Side-chain substitutions in an antibody Fv against a Petrotoga protein

The target was a dinitrogenase iron-molybdenum cofactor biosynthesis domain-containing protein from Petrotoga.

Target sequence, whose residues carry no prefix below: MKIALGIKGSSVNNTHFGMSEKYRIYELENGMLNFIEERINDNFTQHKHSEVEDIMEILSDCNVWVAKSKGKKSKEVIMKSGYTPLIINSDSIQEAEKKIVKALDHR

Starting Fv, with heavy (H:) and light (L:) chains each numbered sequentially: VH: EVQLVESGGGLVQPGGSLRLSCAASGFIFSIFNMNWVRQAPGKGLEWVGQIEDQLNDYTTHYAESVKGRFTISRDDSKNSLYLQMNSLKTEDTAVYYCARALDSGSYLIAYWGQGTTVTVSS VL: DIVMTQTPLSLSVTPGQPASISCKSSQSLVDSDGDNDFNWVLQKPGQSPQRLIYEASNRDSGVPDRFSGSGSGTDFTLKISRVEAEDVGVYYCMQGYSLPTFGQGTKLEIK

A model of the two together, with the target as the first chain:
Amino acid sequence: MKIALGIKGSSVNNTHFGMSEKYRIYELENGMLNFIEERINDNFTQHKHSEVEDIMEILSDCNVWVAKSKGKKSKEVIMKSGYTPLIINSDSIQEAEKKIVKALDHR
Amino acid sequence: EVQLVESGGGLVQPGGSLRLSCAASGFIFSIFNMNWVRQAPGKGLEWVGQIEDQLNDYTTHYAESVKGRFTISRDDSKNSLYLQMNSLKTEDTAVYYCARALDSGSYLIAYWGQGTTVTVSS
Amino acid sequence: DIVMTQTPLSLSVTPGQPASISCKSSQSLVDSDGDNDFNWVLQKPGQSPQRLIYEASNRDSGVPDRFSGSGSGTDFTLKISRVEAEDVGVYYCMQGYSLPTFGQGTKLEIK
């Protein structure tokens, strides 16, 4: 299971998921959340709002898309496209990582 | 896609007990708030109770009419929701629906199962 | 508890004619994200409830565009531009701002 966490600055993105500067990619396996890579959101660096199709090009292999807040329209389109939005109320990346494991680990 | 299948309904005498189950599939069960809703014959929908996801420590809430008699639980490893009904009354006779929240972090009921019938009769 | 009041409770409509159902909540349903925690649900005869309109105005997948939801805060409306025979059933409003509650239901019948 691959998980994408939206990042803005040094913390979890607290706005529209498409306004993330980058995404941290993880694999969850046997209760272990393994960091794989960061993926840059080129749309953010171009100062434009990302459409879900643009984000899917970056995150097509990620089953779960993690955000602090539910951008209403983005969340609906994400779910309709077959991805799972997970809402985690945490600013800290380290705290968000712990909550991802708590929410998704079913050993 | 999203599927919710209730089971465990049946005929029971007043004062008896019954345990309902709901098997979920097609979504990541552990991140959604889950609900029980019932419908008495010829009546409207009545919310019975809710169990929150694991991030909210499986906090439960109940309608006043069932508080102290009904217990909601879940087993996220089995994608299952349960309703333990004790001290059953004739007014508990209804079709019981398993229901999922609209999305993660939401309390708004949006997805429904087919229902299971509970009849409480002497 | 938040009280949901539907009007009318029964509606008989000639096929092809419009229908309108009102639901009022005893308090605002706008959450901290600015969303209305309000749904319309349809129960057709002999069936379980089904999603119709979520968050006041969004049609669920597969719902015909003759259905539209509007309103915000405390006043919500469901409209059917041209009623068809398959639209018969009981329409419920509900809220998820706090502990869920339902309106009494509006039974729609064909005249």
């Amino acid at each position: 299971m691959k998980i994408a966490l939206g990042i803005k600055g040094s913390s979890v993105n607290n706005t529209h998921f498409g306004m993330s500067e980058k995404y941290r990619i993880y694999e969850l396996e046997n209760g272990m959340l393994n960091f794989i890579e960061e993926r840059i959101n080129d749309n953010f660096t171009q100062h434009k709002h990302s459409e879900v199709e643009d984000i899917m090009e970056i995150l097509s292999d990620c089953n779960v898309w993690v955000a602090k807040s539910k951008g209403k329209k983005s969340k609906e389109v994400i779910m309709k496209s077959g991805y799972t939005p997970l809402i985690i109320n945490s600013d800290s990346i380290q705290e968000a990582e712990k909550k991802i494991v708590k929410a998704l680990d079913h050993r | 896609e999203v599927q919710l299948v209730e089971s465990g309904g049946g005929l029971v005498q007043p004062g008896g007990s019954l345990r309902l189950s709901c098997a979920a599939s097609g979504f990541i069960f552990s991140i959604f708030n889950m609900n029980w809703v019932r419908q008495a014959p010829g009546k409207g929908l009545e919310w019975v109770g809710q169990i929150e996801d694991q991030l909210n420590d499986y906090t439960t809430h109940y309608a006043e009419s069932v508080k102290g008699r009904f217990t909601i639980s879940r087993d996220d490893s089995k994608n299952s929701l349960y309703l333990q009904m004790n001290s059953l009354k004739t007014e508990d006779t209804a079709v019981y629906y398993c229901a999922r929240a609209l999305d993660s972090g939401s309390y708004l009921i949006a997805y429904w199962g087919q229902g299971t019938t509970v009849t409480v009769s002497s | 508890d938040i009280v949901m009041t539907q009007t009318p409770l029964s509606l008989s409509v000639t096929p092809g004619q419009p229908a309108s159902i009102s639901c009022k909540s005893s308090q605002s349903l706008v959450d901290s994200d600015g969303d209305n925690d309000f749904n319309w649900v349809l129960q057709k005869p002999g069936q379980s409830p089904q999603r119709l309109i979520y968050e006041a105005s969004n049609r669920d997948s597969g719902v015909p565009d003759r259905f539209s939801g509007s309103g915000s805060g405390t006043d919500f409306t469901l409209k059917i531009s041209r009623v068809e025979a398959e639209d018969v059933g009981v329409y419920y409003c509900m809220q998820g701002y706090s502990l869920p509650t339902f309106g009494q239901g509006t039974k729609l019948e064909i005249k």

All structures and outcomes here were computed, and none was measured in an experiment.

Round 1 paired H:L55V/H:L102Y, and what they did to predicted binding was weaken it. H:Leu55 had rested against target Lys99, Lys102 and Ala103, while H:Leu102 only grazed Met79. The variant could not be placed reliably on the target. Valine may have been too short or tyrosine too bulky, but the two effects were not separated. The starting design remained the current lead.

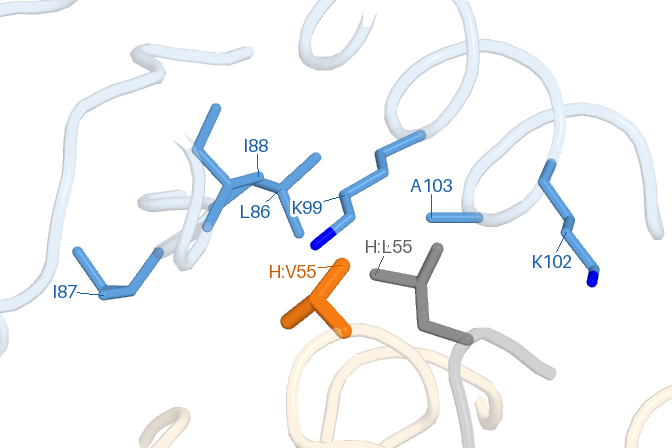
H:L55V, with the old side chain in gray, the new one in orange, and target residues including Lys99, Lys102 and Ala103 in blue. Only one of the repeated predictions is pictured each time, with dashes for its possible hydrogen bonds; the description keeps to bonds found in a majority of the models.

Round 2, H:S104V/L:D35W, was a predicted regression from the current lead. H:Ser104 had hydrogen-bonded to the backbone of target Pro85 and Ile87, and L:Asp35 had formed a salt bridge with Lys70. No dependable complex emerged. Valine lacks the hydroxyl and tryptophan lacks the charge, so either loss could have mattered.

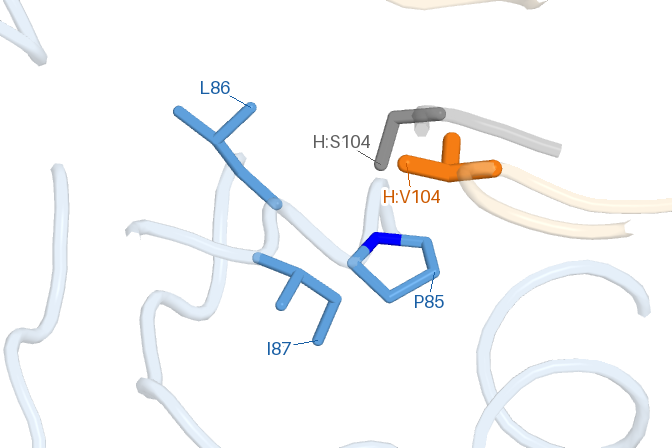
H:S104V beside target Pro85, Leu86 and Ile87.

Round 3 modeled L:E55D, which appeared to enhance binding. In CDR-L2, the glutamate had paired with target Lys70 but also sat near the like charge of Glu76. The shorter aspartate lay against Lys72 instead. H:Leu102 gained contact with Lys72 and Glu76, and H:Leu108 with Lys72, although H:Ser104 lost its bond to Pro85. Less repulsion and closer packing plausibly explained the gain, and this variant became the current lead.

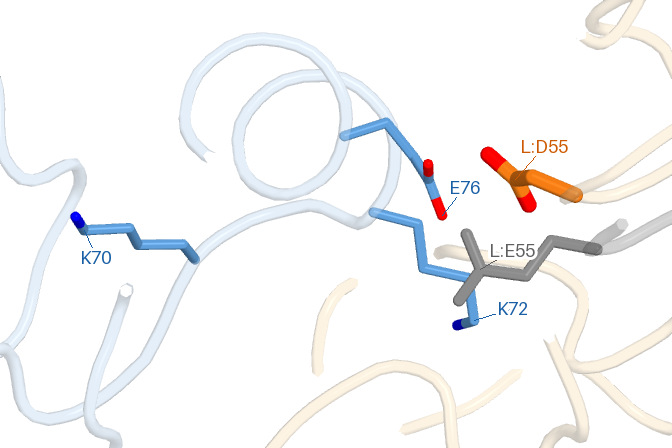
L:E55D with target Lys70, Lys72 and Glu76.

In round 4, L:D31Q left predicted binding about as it was. The CDR-L1 aspartate had made a salt bridge with target Lys72, whereas glutamine found no consistent partner. That bridge seemed dispensable, perhaps because L:Asp35 also paired with Lys72. The substitution was not kept.

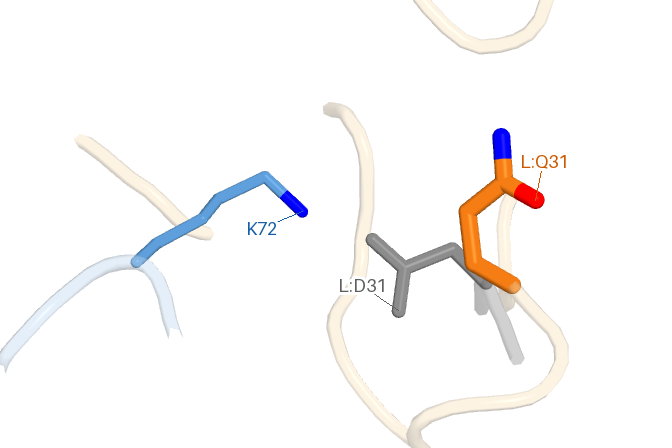
L:D31Q near target Lys72.

Round 5, L:D35E, was a predicted step back from the current lead. Aspartate had held target Lys72 through a salt bridge, a backbone hydrogen bond and packing, and glutamate retained only the packing. H:Phe32 gained contact with Met79, but H:Leu102 and H:Leu108 left Lys72, and H:Gln54 lost its bond to Lys102. Since the charge was unchanged, the extra methylene probably misplaced the carboxylate.

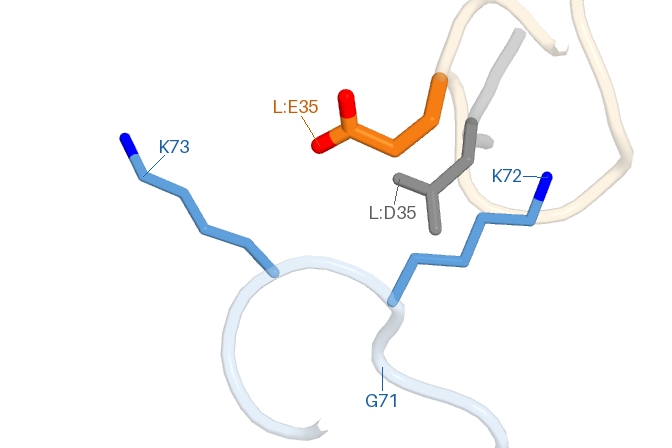
L:D35E beside target Gly71, Lys72 and Lys73.

Modeled in round 6 was H:Q54W, and it appeared to impair binding severely. The CDR-H2 glutamine had lain against target Lys102 and hydrogen-bonded to its backbone. With tryptophan the prediction settled on no clear arrangement, suggesting that the large ring did not fit against this helix.

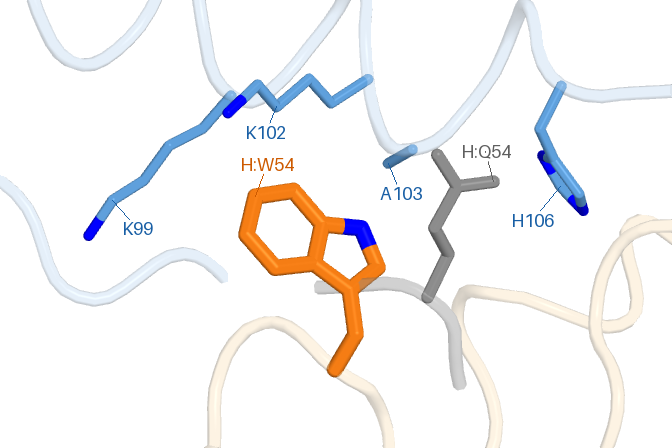
H:Q54W with target Lys99, Lys102, Ala103 and His106.

What H:L102S did in round 7 was weaken predicted binding. This CDR-H3 leucine had packed against target Lys72, Glu76 and Met79, while serine merely brushed the latter two. H:Asp103 gained contact with Met79, but Lys72 lost H:Leu108 and its polar bonds to L:Asp35. Even charged residues offer nonpolar carbon chains to pack against, and serine was probably too small to cover them.

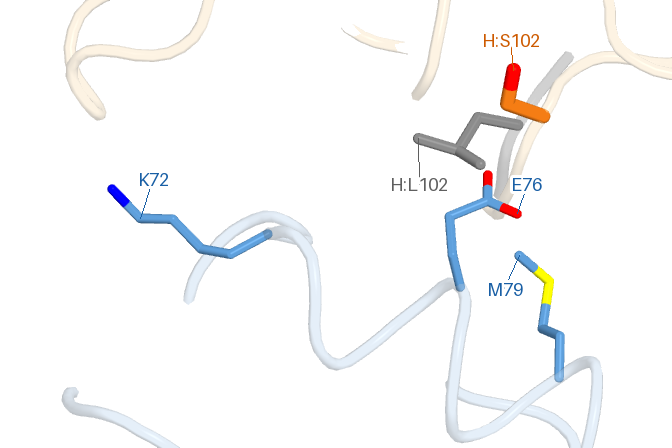
H:L102S facing target Lys72, Glu76 and Met79.

Round 8, H:I31L/L:D33R, was a large predicted regression from the current lead. H:Ile31 had sat on target Leu86 and Ala103, and L:Asp33 had lightly touched Ser69 and Lys70. The variant had no trustworthy placement. Arginine may have been repelled by nearby lysines, or leucine's different branching may have fitted poorly, but neither was tested alone.

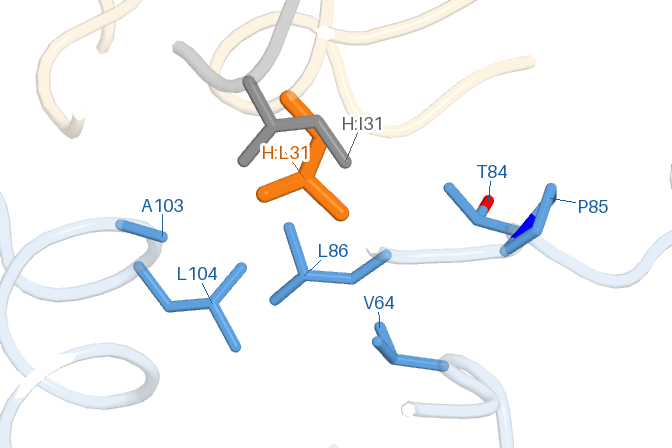
H:I31L among target residues including Leu86, Ala103 and Leu104.

Round 9 modeled H:L102S/H:S104D, which appeared to impair binding greatly. The pair removed the leucine that covered target Lys72, Glu76 and Met79, along with the serine bonded to the Ile87 backbone, and gave no reliable complex. Because H:L102S alone had cost less, the aspartate probably added harm of its own.

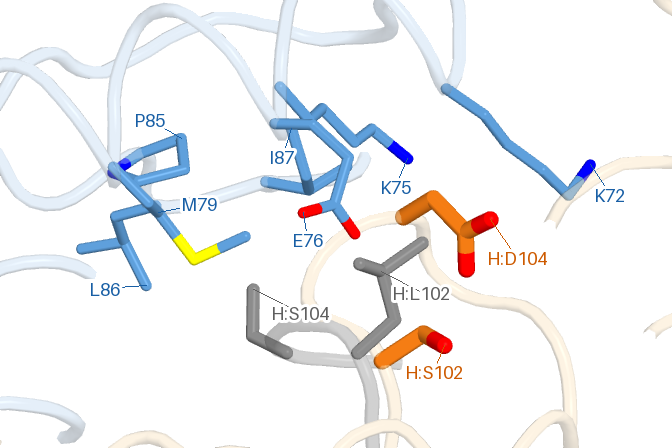
H:L102S/H:S104D laid onto the earlier design's pose, with target residues including Lys72, Glu76, Met79 and Ile87.

In round 10, H:Q54G left predicted binding roughly unchanged. Glycine gave up the hydrogen bond to target Lys102 and scarcely reached that residue, while an unfavorable approach of L:Asp60 to Glu76 disappeared. Removing this side chain thus seemed much easier to tolerate than enlarging it to tryptophan. The current lead kept its glutamine.

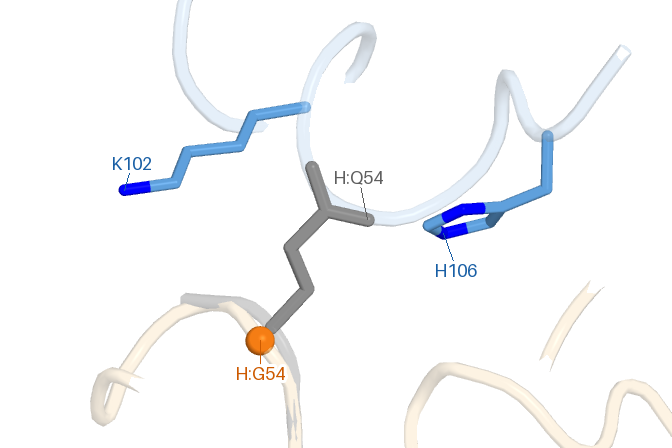
H:Q54G near target Lys102 and His106.

Round 11, L:Y54V, was a steep predicted fall from the current lead. Although a framework residue, the tyrosine had leaned on target Glu76, and the valine variant could not be positioned with confidence. A short, branched side chain probably could not replace the ring's reach and broad surface.

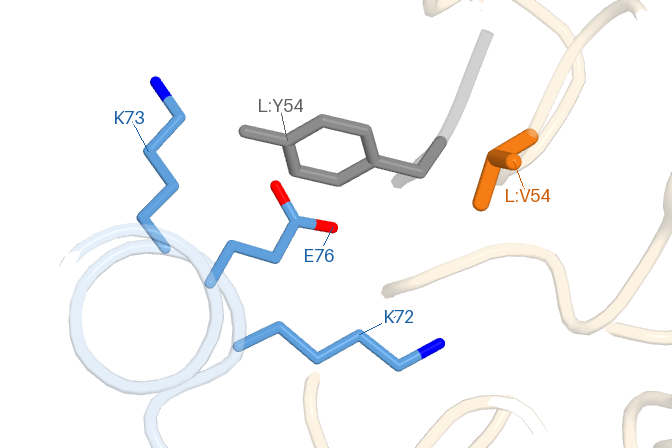
L:Y54V with target Lys72, Lys73 and Glu76.

Modeled in round 12 was H:S104D alone, and it appeared to impair binding sharply. Serine had hydrogen-bonded to the backbone of target Ile87, and aspartate yielded no dependable structure. This substitution was therefore enough to account for a loss like that in round 9. A charged group was likely costly so close to the target's strand.

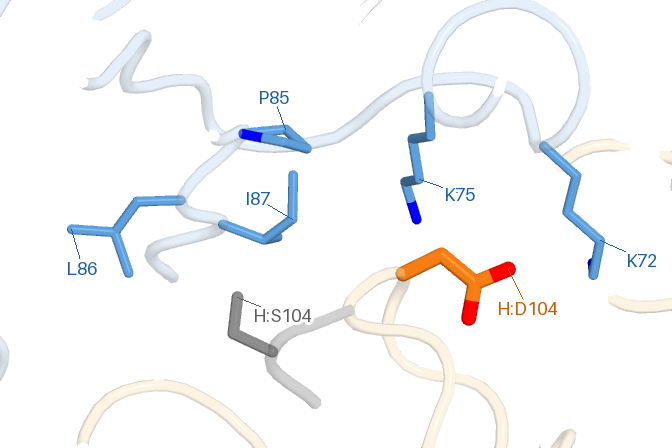
H:S104D laid onto the earlier design's pose, with target residues including Pro85, Leu86 and Ile87.

What L:D55Y did in round 13 was greatly weaken predicted binding. Aspartate had nestled against target Lys72, whereas tyrosine left the complex unresolved. Losing the negative charge and adding a bulky ring could each have been harmful beside this lysine-rich stretch.

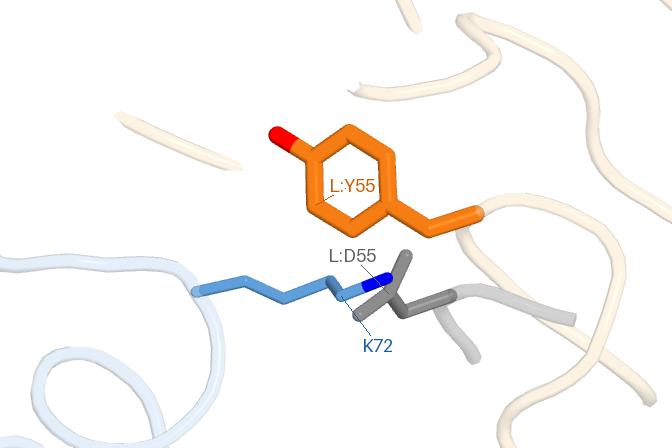
L:D55Y beside target Lys72.

Round 14, H:Q54V/L:N58D, was a predicted improvement on the current lead. H:Val54 traded glutamine's hydrogen bond for packing across both Lys102 and Ala103 of the target. In CDR-L2, L:Asn58 had hardly reached Lys73, but aspartate lay against it and formed a salt bridge. The close approach of L:Asp60 to Glu76 also vanished. Both new contacts made chemical sense, and neither could be credited alone. Both substitutions were carried forward.

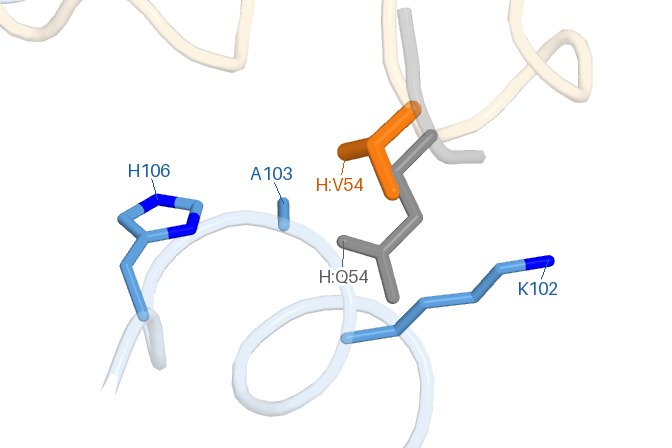
H:Q54V with target Lys102, Ala103 and His106.

Round 15 modeled the reversal L:D55E, which appeared to leave binding essentially unaffected. Aspartate had by now only skimmed target Lys73. Glutamate lay against Lys72, while H:Leu108 and L:Asp35 lost packing there and H:Leu102 left Met79. Aspartate's advantage in round 3 therefore seemed to depend on the surrounding residues. It stayed in the current lead.

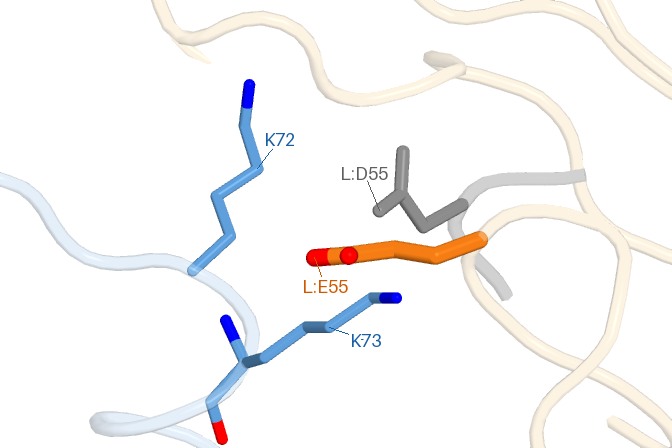
L:D55E near target Lys72 and Lys73.

In round 16, H:L102I left predicted binding about where it was. Leucine had covered target Lys72, Glu76 and Met79, whereas isoleucine only grazed the latter two, and H:Ser30 lost its bond to His106. Serine had made similarly faint contacts yet fared worse, so contacts alone did not explain this tolerance, though retained hydrophobic bulk might. Leucine was kept.

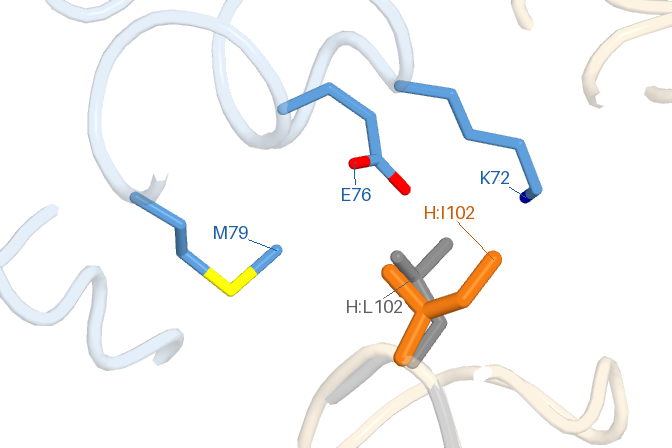
H:L102I facing target Lys72, Glu76 and Met79.

Round 17, H:D103P, was a predicted advance on the current lead. The CDR-H3 aspartate had formed a salt bridge with target Lys75. Proline instead hydrogen-bonded to Lys75 through its backbone and rested on Met79. H:Ser104 gained packing on Ile87, and L:Asp55 a salt bridge with Lys73. Lost were the H:Ser30 bond to His106 and the packing of H:Leu102 on Met79 and L:Asp35 on Lys72. Proline's nonpolar ring probably suited the methionine and may have stiffened the loop. The substitution was kept.

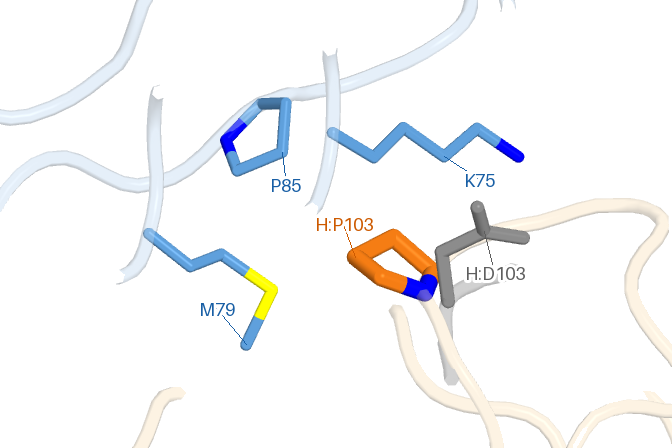
H:D103P with target Lys75, Met79 and Pro85.

The best design overall carried H:Q54V/H:D103P/L:E55D/L:N58D. It was predicted to bind far better than the start, with moderate confidence in the modeled interface.

Final sequence: VH: EVQLVESGGGLVQPGGSLRLSCAASGFIFSIFNMNWVRQAPGKGLEWVGQIEDVLNDYTTHYAESVKGRFTISRDDSKNSLYLQMNSLKTEDTAVYYCARALPSGSYLIAYWGQGTTVTVSS VL: DIVMTQTPLSLSVTPGQPASISCKSSQSLVDSDGDNDFNWVLQKPGQSPQRLIYDASDRDSGVPDRFSGSGSGTDFTLKISRVEAEDVGVYYCMQGYSLPTFGQGTKLEIK

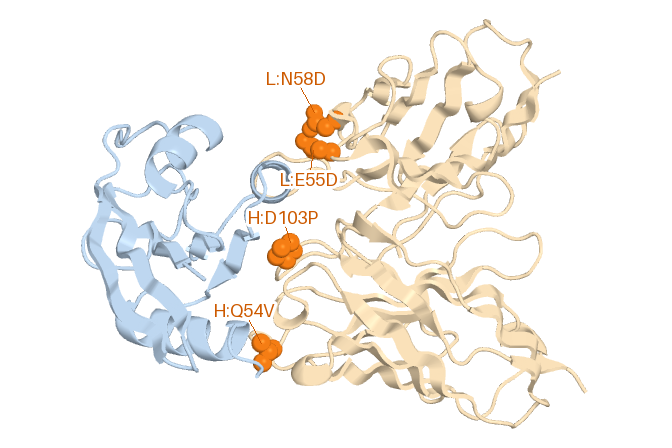
The whole final complex, with the target in pale blue, the binder in pale orange and side chains that differ from the start as orange spheres.

The predictions favored an acidic light-chain surface facing the target's lysines. L:Asp31 and L:Asp37 paired with Lys72, L:Asp55 and L:Asp58 paired with Lys73, and L:Asp35 bonded to the backbone of both. These acids were not equivalent: L:35 preferred aspartate to glutamate, L:55 accepted either in a later background, and L:31 tolerated glutamine. Beside them, the predictions favored keeping the ring of L:Tyr54 against Glu76.

On the heavy chain, they favored mostly nonpolar side chains of moderate size: H:Ile28 and H:Ile31 near target Thr84 and Leu86, H:Val54 and H:Leu55 against Lys102 and Ala103, leucine or isoleucine at H:102, and proline at H:103 beside Met79, followed by a small, neutral serine at H:104. Not all of these were tested individually. The clearest things to avoid were large aromatic rings at H:54 and L:55, a negative charge at H:104, and shrinking H:Leu102 or L:Tyr54.